Designing a minibinder against a response regulatory domain

The target is a response regulatory domain-containing protein, and the sequence shown may be just one domain of it.

Target sequence: MTFPTATKSAAALESIMYVEDDLDIQSIATMALESIGGFSVTLCSSGREALQAIENGIQPDLILLDVMMPNMDGPTTLAALRKLPQTATTPTIFMTAKAQPHEIAHFKVLGALDVIAKPFDPMLLAQQIRQVWEQKP

Its binding site is a helical surface and a neighboring loop, met by two helices of a 78-residue minibinder.

Starting binder: SALERTLVRRAKNILNYFFQFAGKQEDPEEFKDLVFSKNKENVKKQLGPDGDFEIYDNVVEAVREYIEYLKRELAKLQ

Here is the predicted structure of the unmutated complex.
Amino acid sequence: MTFPTATKSAAALESIMYVEDDLDIQSIATMALESIGGFSVTLCSSGREALQAIENGIQPDLILLDVMMPNMDGPTTLAALRKLPQTATTPTIFMTAKAQPHEIAHFKVLGALDVIAKPFDPMLLAQQIRQVWEQKP
Amino acid sequence: SALERTLVRRAKNILNYFFQFAGKQEDPEEFKDLVFSKNKENVKKQLGPDGDFEIYDNVVEAVREYIEYLKRELAKLQ
């Protein structure tokens, strides 16, 4: 065995729901998460699409959620996801260009576990997410 | 064609994004080869299973030329 998944704890991170409306950023981040990170990615192009995916039975281990989206922004999407039993406590990370300390603190008050700044390094994205996951309560 | 130009533009946007980070990589050549391979996969996905192979080939060649251009520009900064 060449991969020490034993250590696949009961809290292993395998599936990510990624919510992002920009098609180029979708491609960049999905390549990073699947090819480098080895995650299973459910890609949603809007908050409404994310809500529909949850209602259709998708159960992600973590939600990666862009803040600035047309019609239904990230905070509004998270609030709606928190009303669904399936995602009421699902760890969520925002992705945002607005990563000043006060802005990060605000996103955490809204229920995000952490924030990843954009532009993100696609070679480090998976590692950043795993670090946040390992430090969650 | 308009389709070819659109696909090339999107591929260049993705390449420009990845190349912002090329200087940070432990193995820069492996990084560049990975990015090129994944861009080819993305072009194929955008064309779909019935996509025109001539369009695919033209876009891939334009992308390859752009990667070579980016490699030369990066080398000048080193």

On the target's helical surface, nonpolar I28 and M31 lie among polar D24, S27, E34 and S35. The loop supplies P119, F120, D121, P122 and M123. All structures and binding effects here are predicted by computation, not measured. Each variant is made from and compared with the working design, the best so far.

Binder N13, in helix 1, hydrogen-bonds to target D24. What does N13R do?

Prediction: It scores below the starting design. Arginine could in principle pair with aspartate, but no reliable pose emerges to explain the result.

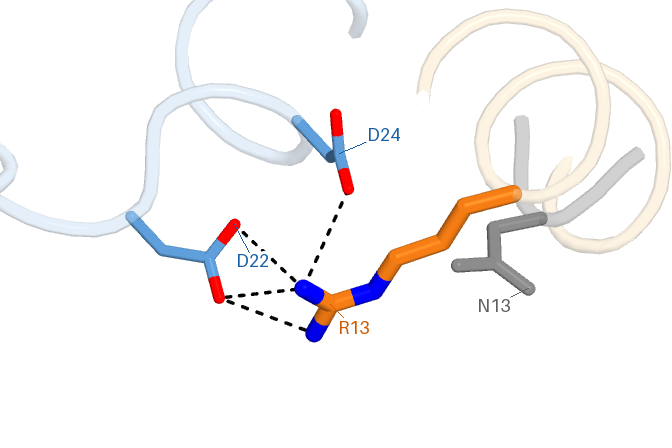
N13R near target D22 and D24, with the old side chain gray, the new one orange and target residues blue. Each close-up shows one of several predicted models, with close polar atoms joined by dashes; the text goes by what most predictions agree on, which may be fewer bonds.

Binder I14 in helix 1 rests against target S27 and I28, while N42 in helix 2 hydrogen-bonds to that serine. How does I14K+N42Y fare?

Prediction: The pair is expected to hurt, and its placement is uncertain. Burying a charge beside target I28 may be costly, though neither change is tested alone.

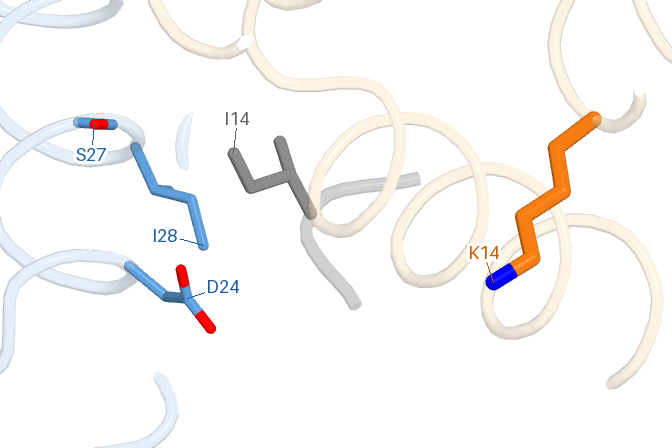
I14K laid onto the earlier pose, with target D24, S27 and I28.

Binder F21 in helix 1 covers target F120, D121 and P122, and F31 in helix 2 meets target M123. What follows from F21H+F31Q?

Prediction: This variant scores below the working design and has no dependable pose. Two more polar side chains probably fit the largely nonpolar loop less well.

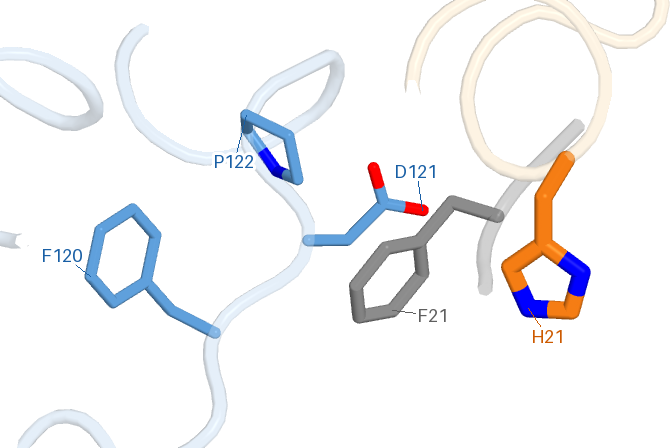
F21H laid onto the earlier pose, with target F120, D121 and P122.

Q25, in a binder loop, lies against target M123. Does Q25V help or hurt?

Prediction: It is expected to hurt. The binder cannot be placed reliably, so the cause stays open.

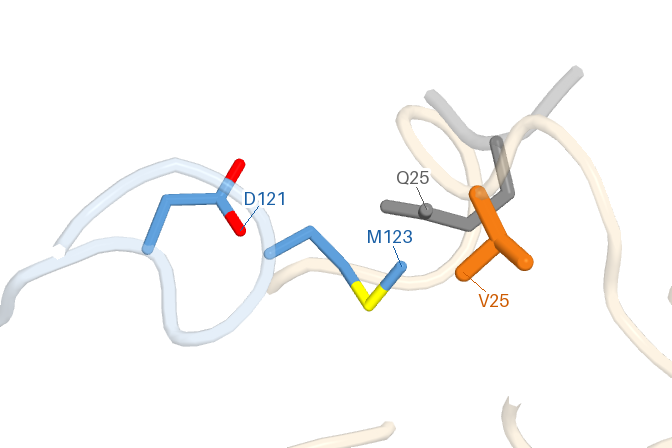
Q25V beside target D121 and M123.

In binder helix 2, K32 has no stable target contact and N42 hydrogen-bonds to target S27. What about K32F+N42W?

Prediction: It scores far above the start and becomes the working design. Binder W42 keeps the hydrogen bond and presses against target S27 and M31, while F32 finds no lasting partner. Binder I14 gains contact with target M31, and Y17 with target I25, though binder K38 loses its contact with M31 and its hydrogen bond to target S35. Tryptophan's combination of a broad ring and a hydrogen-bond donor plausibly helps, but the two changes are not separated.

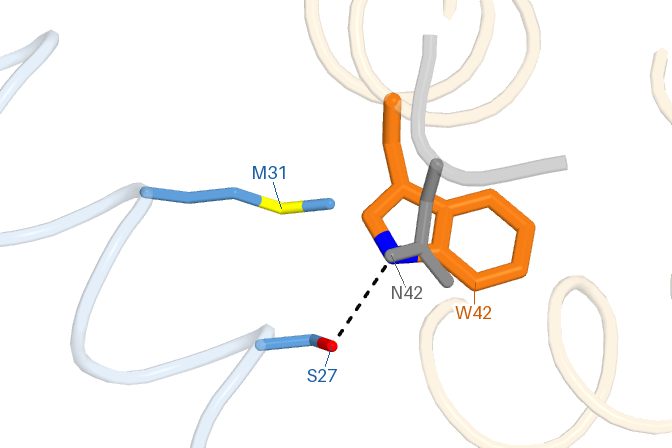
N42W with target S27 and M31.

Binder Q20 in helix 1 grazes target P119, and binder F31 contacts target M123. How does Q20R+F31H compare?

Prediction: It falls far below the working design, without a trustworthy pose. Both variants that replace F31 lose ground, suggesting that its nonpolar ring matters, but each carries a second change.

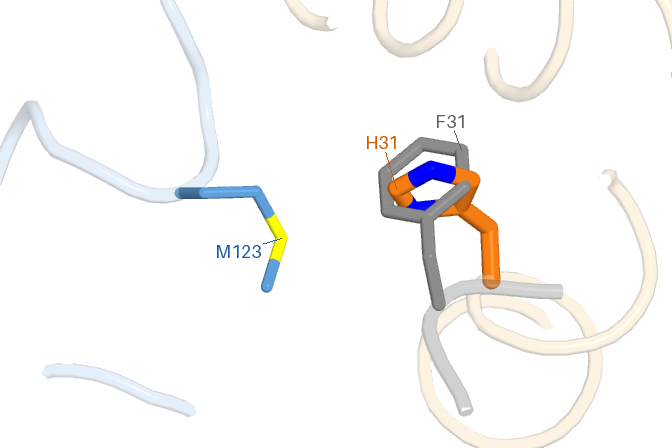
F31H laid onto the earlier pose, with target M123.

E41, in binder helix 2, only brushes target S35. What is the effect of E41R?

Prediction: The charge reversal is expected to hurt. Arginine makes no persistent target contact, and the contacts offer little explanation.

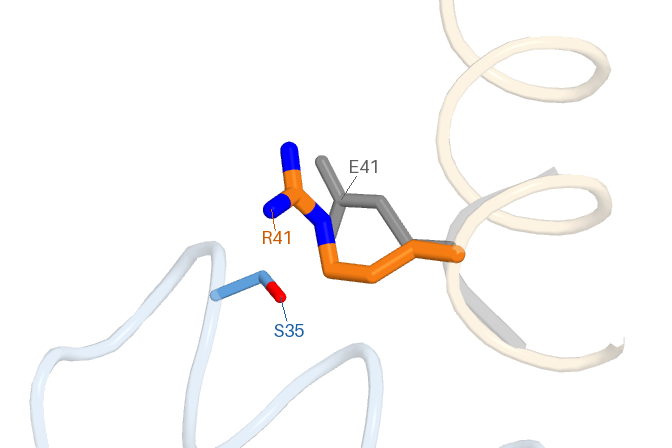
E41R near target S35.

N39, also in binder helix 2, has no regular partner on the target. What happens with N39M?

Prediction: It scores above the working design and is carried forward. The new methionine reaches target M31, probably extending the nonpolar cover over that side chain.

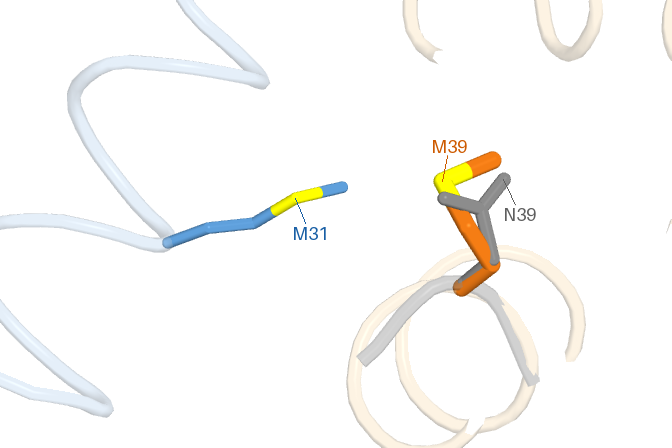
N39M with target M31.

Binder N13 still hydrogen-bonds to target D24. How does N13K fare?

Prediction: It scores below the working design. Lysine lies against D24 and forms a salt bridge with it, but binder R10 loses a hydrogen bond to the backbone of target L23. A long, positive side chain here may disturb R10, which would also fit N13R.

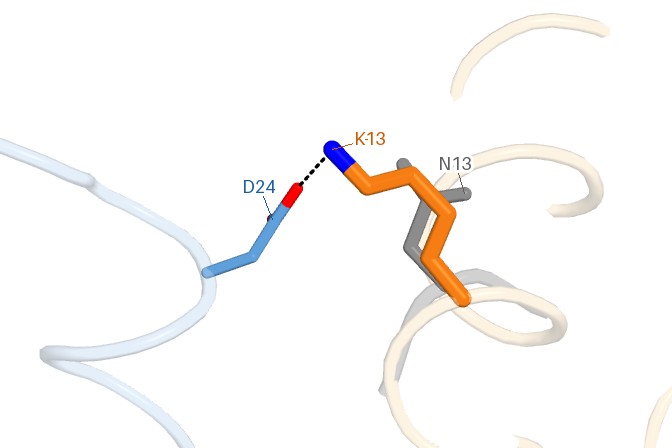
N13K with target D24.

Y17, in binder helix 1, touches target I25, I28, P119, F120 and P122 and hydrogen-bonds to the F120 backbone. What does Y17H do?

Prediction: It scores about level, and the working design keeps tyrosine. Histidine retains the hydrogen bond and every partner except target I25, while binder F18 loses target I28. A smaller ring with a donor apparently does much the same job.

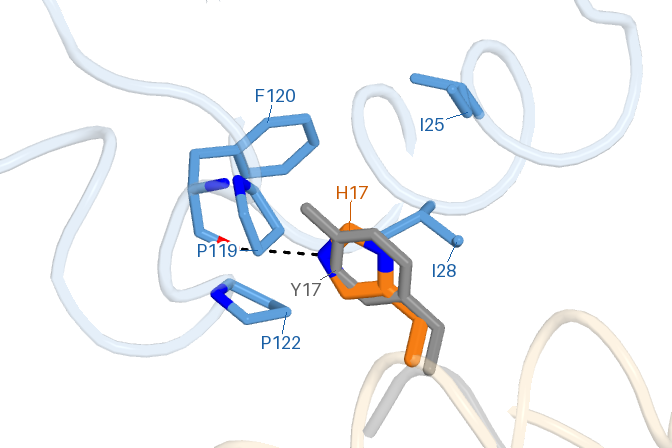
Y17H among target I25, I28, P119, F120 and P122.

Binder F21 now lies along the target loop from P119 to P122. What follows from F21N?

Prediction: It is expected to hurt greatly. Asparagine touches only target D121, and binder F18 loses target I28. The small amide probably cannot replace a broad ring against the prolines and phenylalanine.

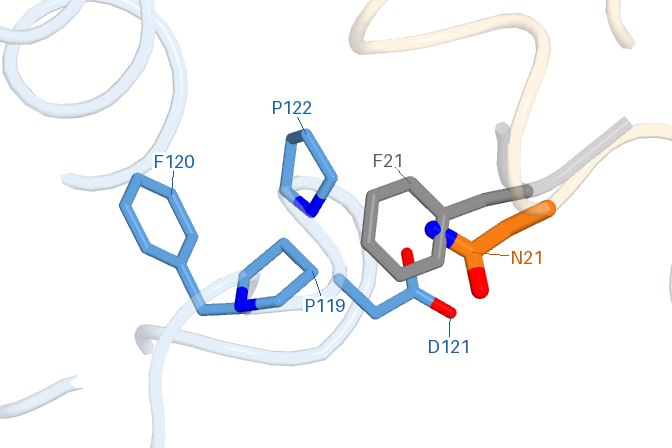
F21N with target P119, F120, D121 and P122.

Binder I14 sits against target I28 and M31, while Y17 spans the target's helix and loop. How does I14L+Y17L compare?

Prediction: The pair scores far below the working design and yields no convincing pose. Both replacements are nonpolar, so shape or the loss of tyrosine's hydroxyl may be responsible.

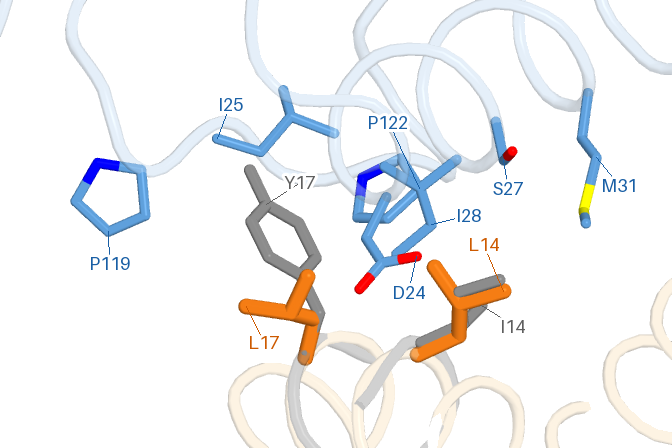
I14L+Y17L with target D24, I25, S27, I28, M31, P119 and P122.

What does I14G do at the binder position facing target I28 and M31?

Prediction: It is expected to hurt badly, and the pose is unresolved. Glycine removes the side chain and tends to destabilize helices, and either effect could contribute.

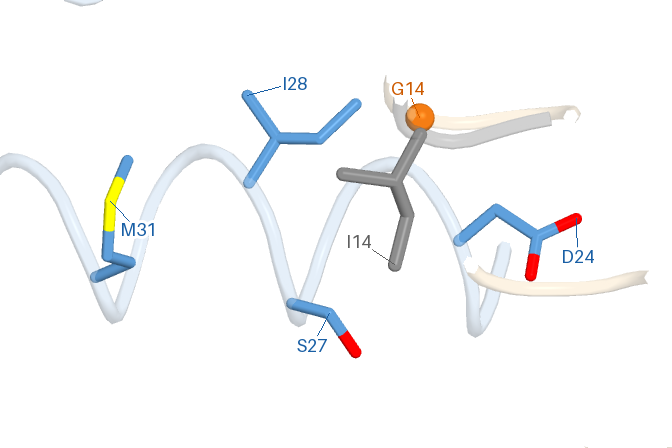
I14G with target D24, S27, I28 and M31.

Binder Y17 links target I25 and I28 with the loop around F120. How does Y17L fare alone?

Prediction: It scores far below the working design. Leucine touches target D24, I25 and I28 but gives up the loop and its hydrogen bond. Binder I14 also trades target I28 for D24 and S27. Together with Y17H, this suggests that position 17 needs to hold the loop.

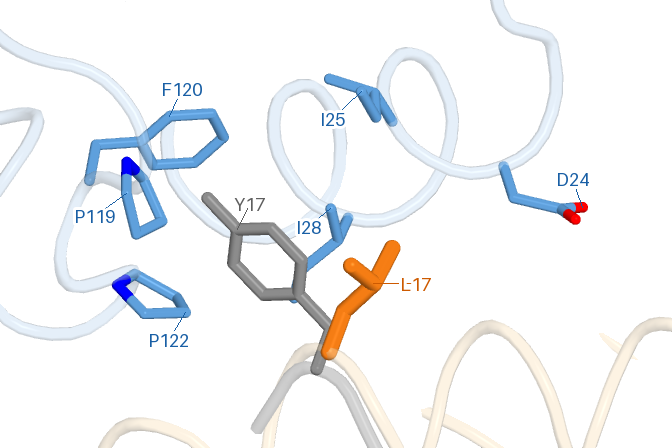
Y17L with target D24, I25, I28, P119, F120 and P122.

What if Y17R replaces that same binder tyrosine, the hydrogen-bond partner of target F120?

Prediction: The variant lands far below the working design, with no reliable placement. Arginine can donate hydrogen bonds, but its charge and flexibility probably suit this nonpolar patch poorly.

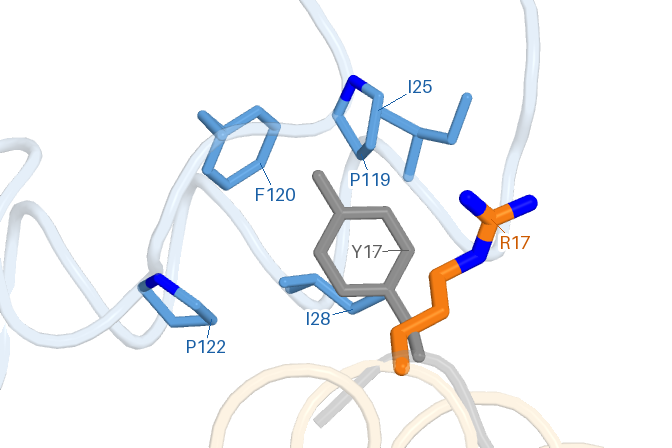
Y17R with target I25, I28, P119, F120 and P122.

K38, in binder helix 2, leans on target S35. Does K38L help or hurt?

Prediction: It is expected to help and joins the working design. Leucine contacts target M31 instead, and likely suits that nonpolar neighborhood better than charged lysine.

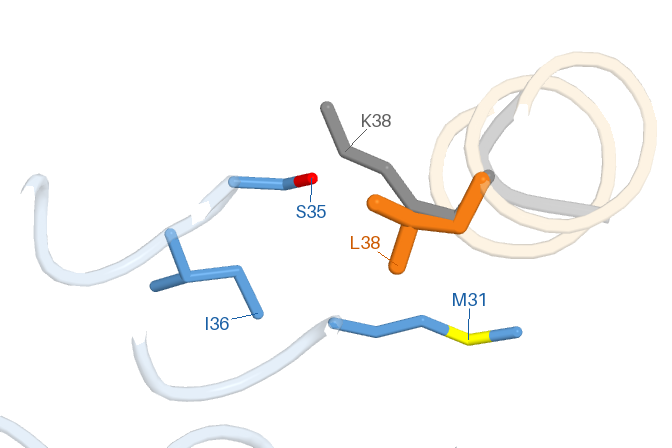
K38L with target M31, S35 and I36.

Binder loop residue Q25 now only skims target M123, and L38 meets target M31. What is the effect of Q25A+L38T?

Prediction: It scores below the working design. Alanine has no stable contact, while threonine still touches M31. Binder F18, L34 and M39 pick up contacts with target M123, I36 and M31, respectively, so the contacts alone do not explain the drop.

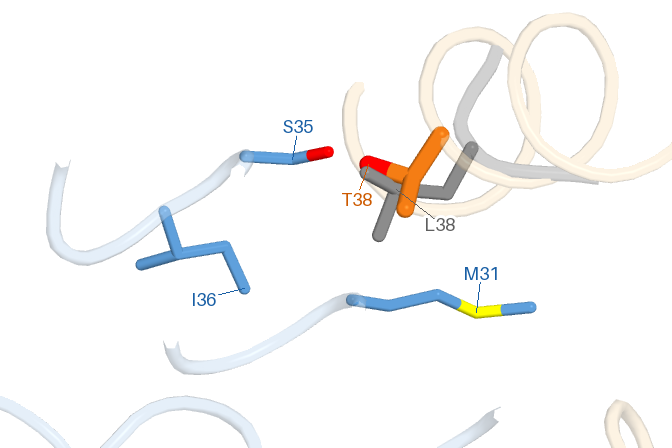
L38T with target M31, S35 and I36.

The best design overall carries K32F+K38L+N39M+N42W. It scores far above the start, and its interface is predicted with confidence.

Final binder: SALERTLVRRAKNILNYFFQFAGKQEDPEEFFDLVFSLMKEWVKKQLGPDGDFEIYDNVVEAVREYIEYLKRELAKLQ

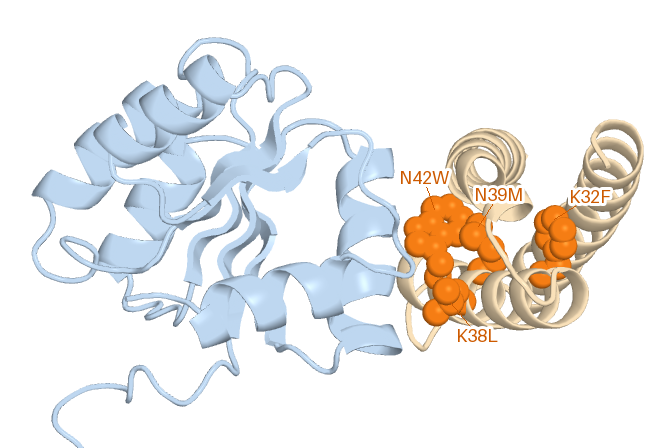
The final complex, with the target pale blue, the binder pale orange and side chains that differ from the start as orange spheres.

The predictions favor a binder whose helix 1 spans the target's helix and loop. Binder I14 and F18 supply nonpolar bulk against target I28 and M31, and F21 lays a ring along the loop. Position 17 does best with a ring that can hydrogen-bond to the target F120 backbone, either tyrosine or histidine.

In helix 2, they favor nonpolar side chains around target M31: L38, M39 and W42, which also hydrogen-bonds to target S27. The M39 contact is not consistently present, and W42 is tested only alongside F32. Binder F31 and L34 cover target M123. Around this core, binder R10, K24 and K45 form modelled salt bridges with target D24, D121 and E34, respectively, and N13 hydrogen-bonds to D24.

The predictions argue against long positive side chains at binder position 13, glycine at 14, leucine or arginine at 17, a small polar residue at 21, valine at 25 and arginine at 41.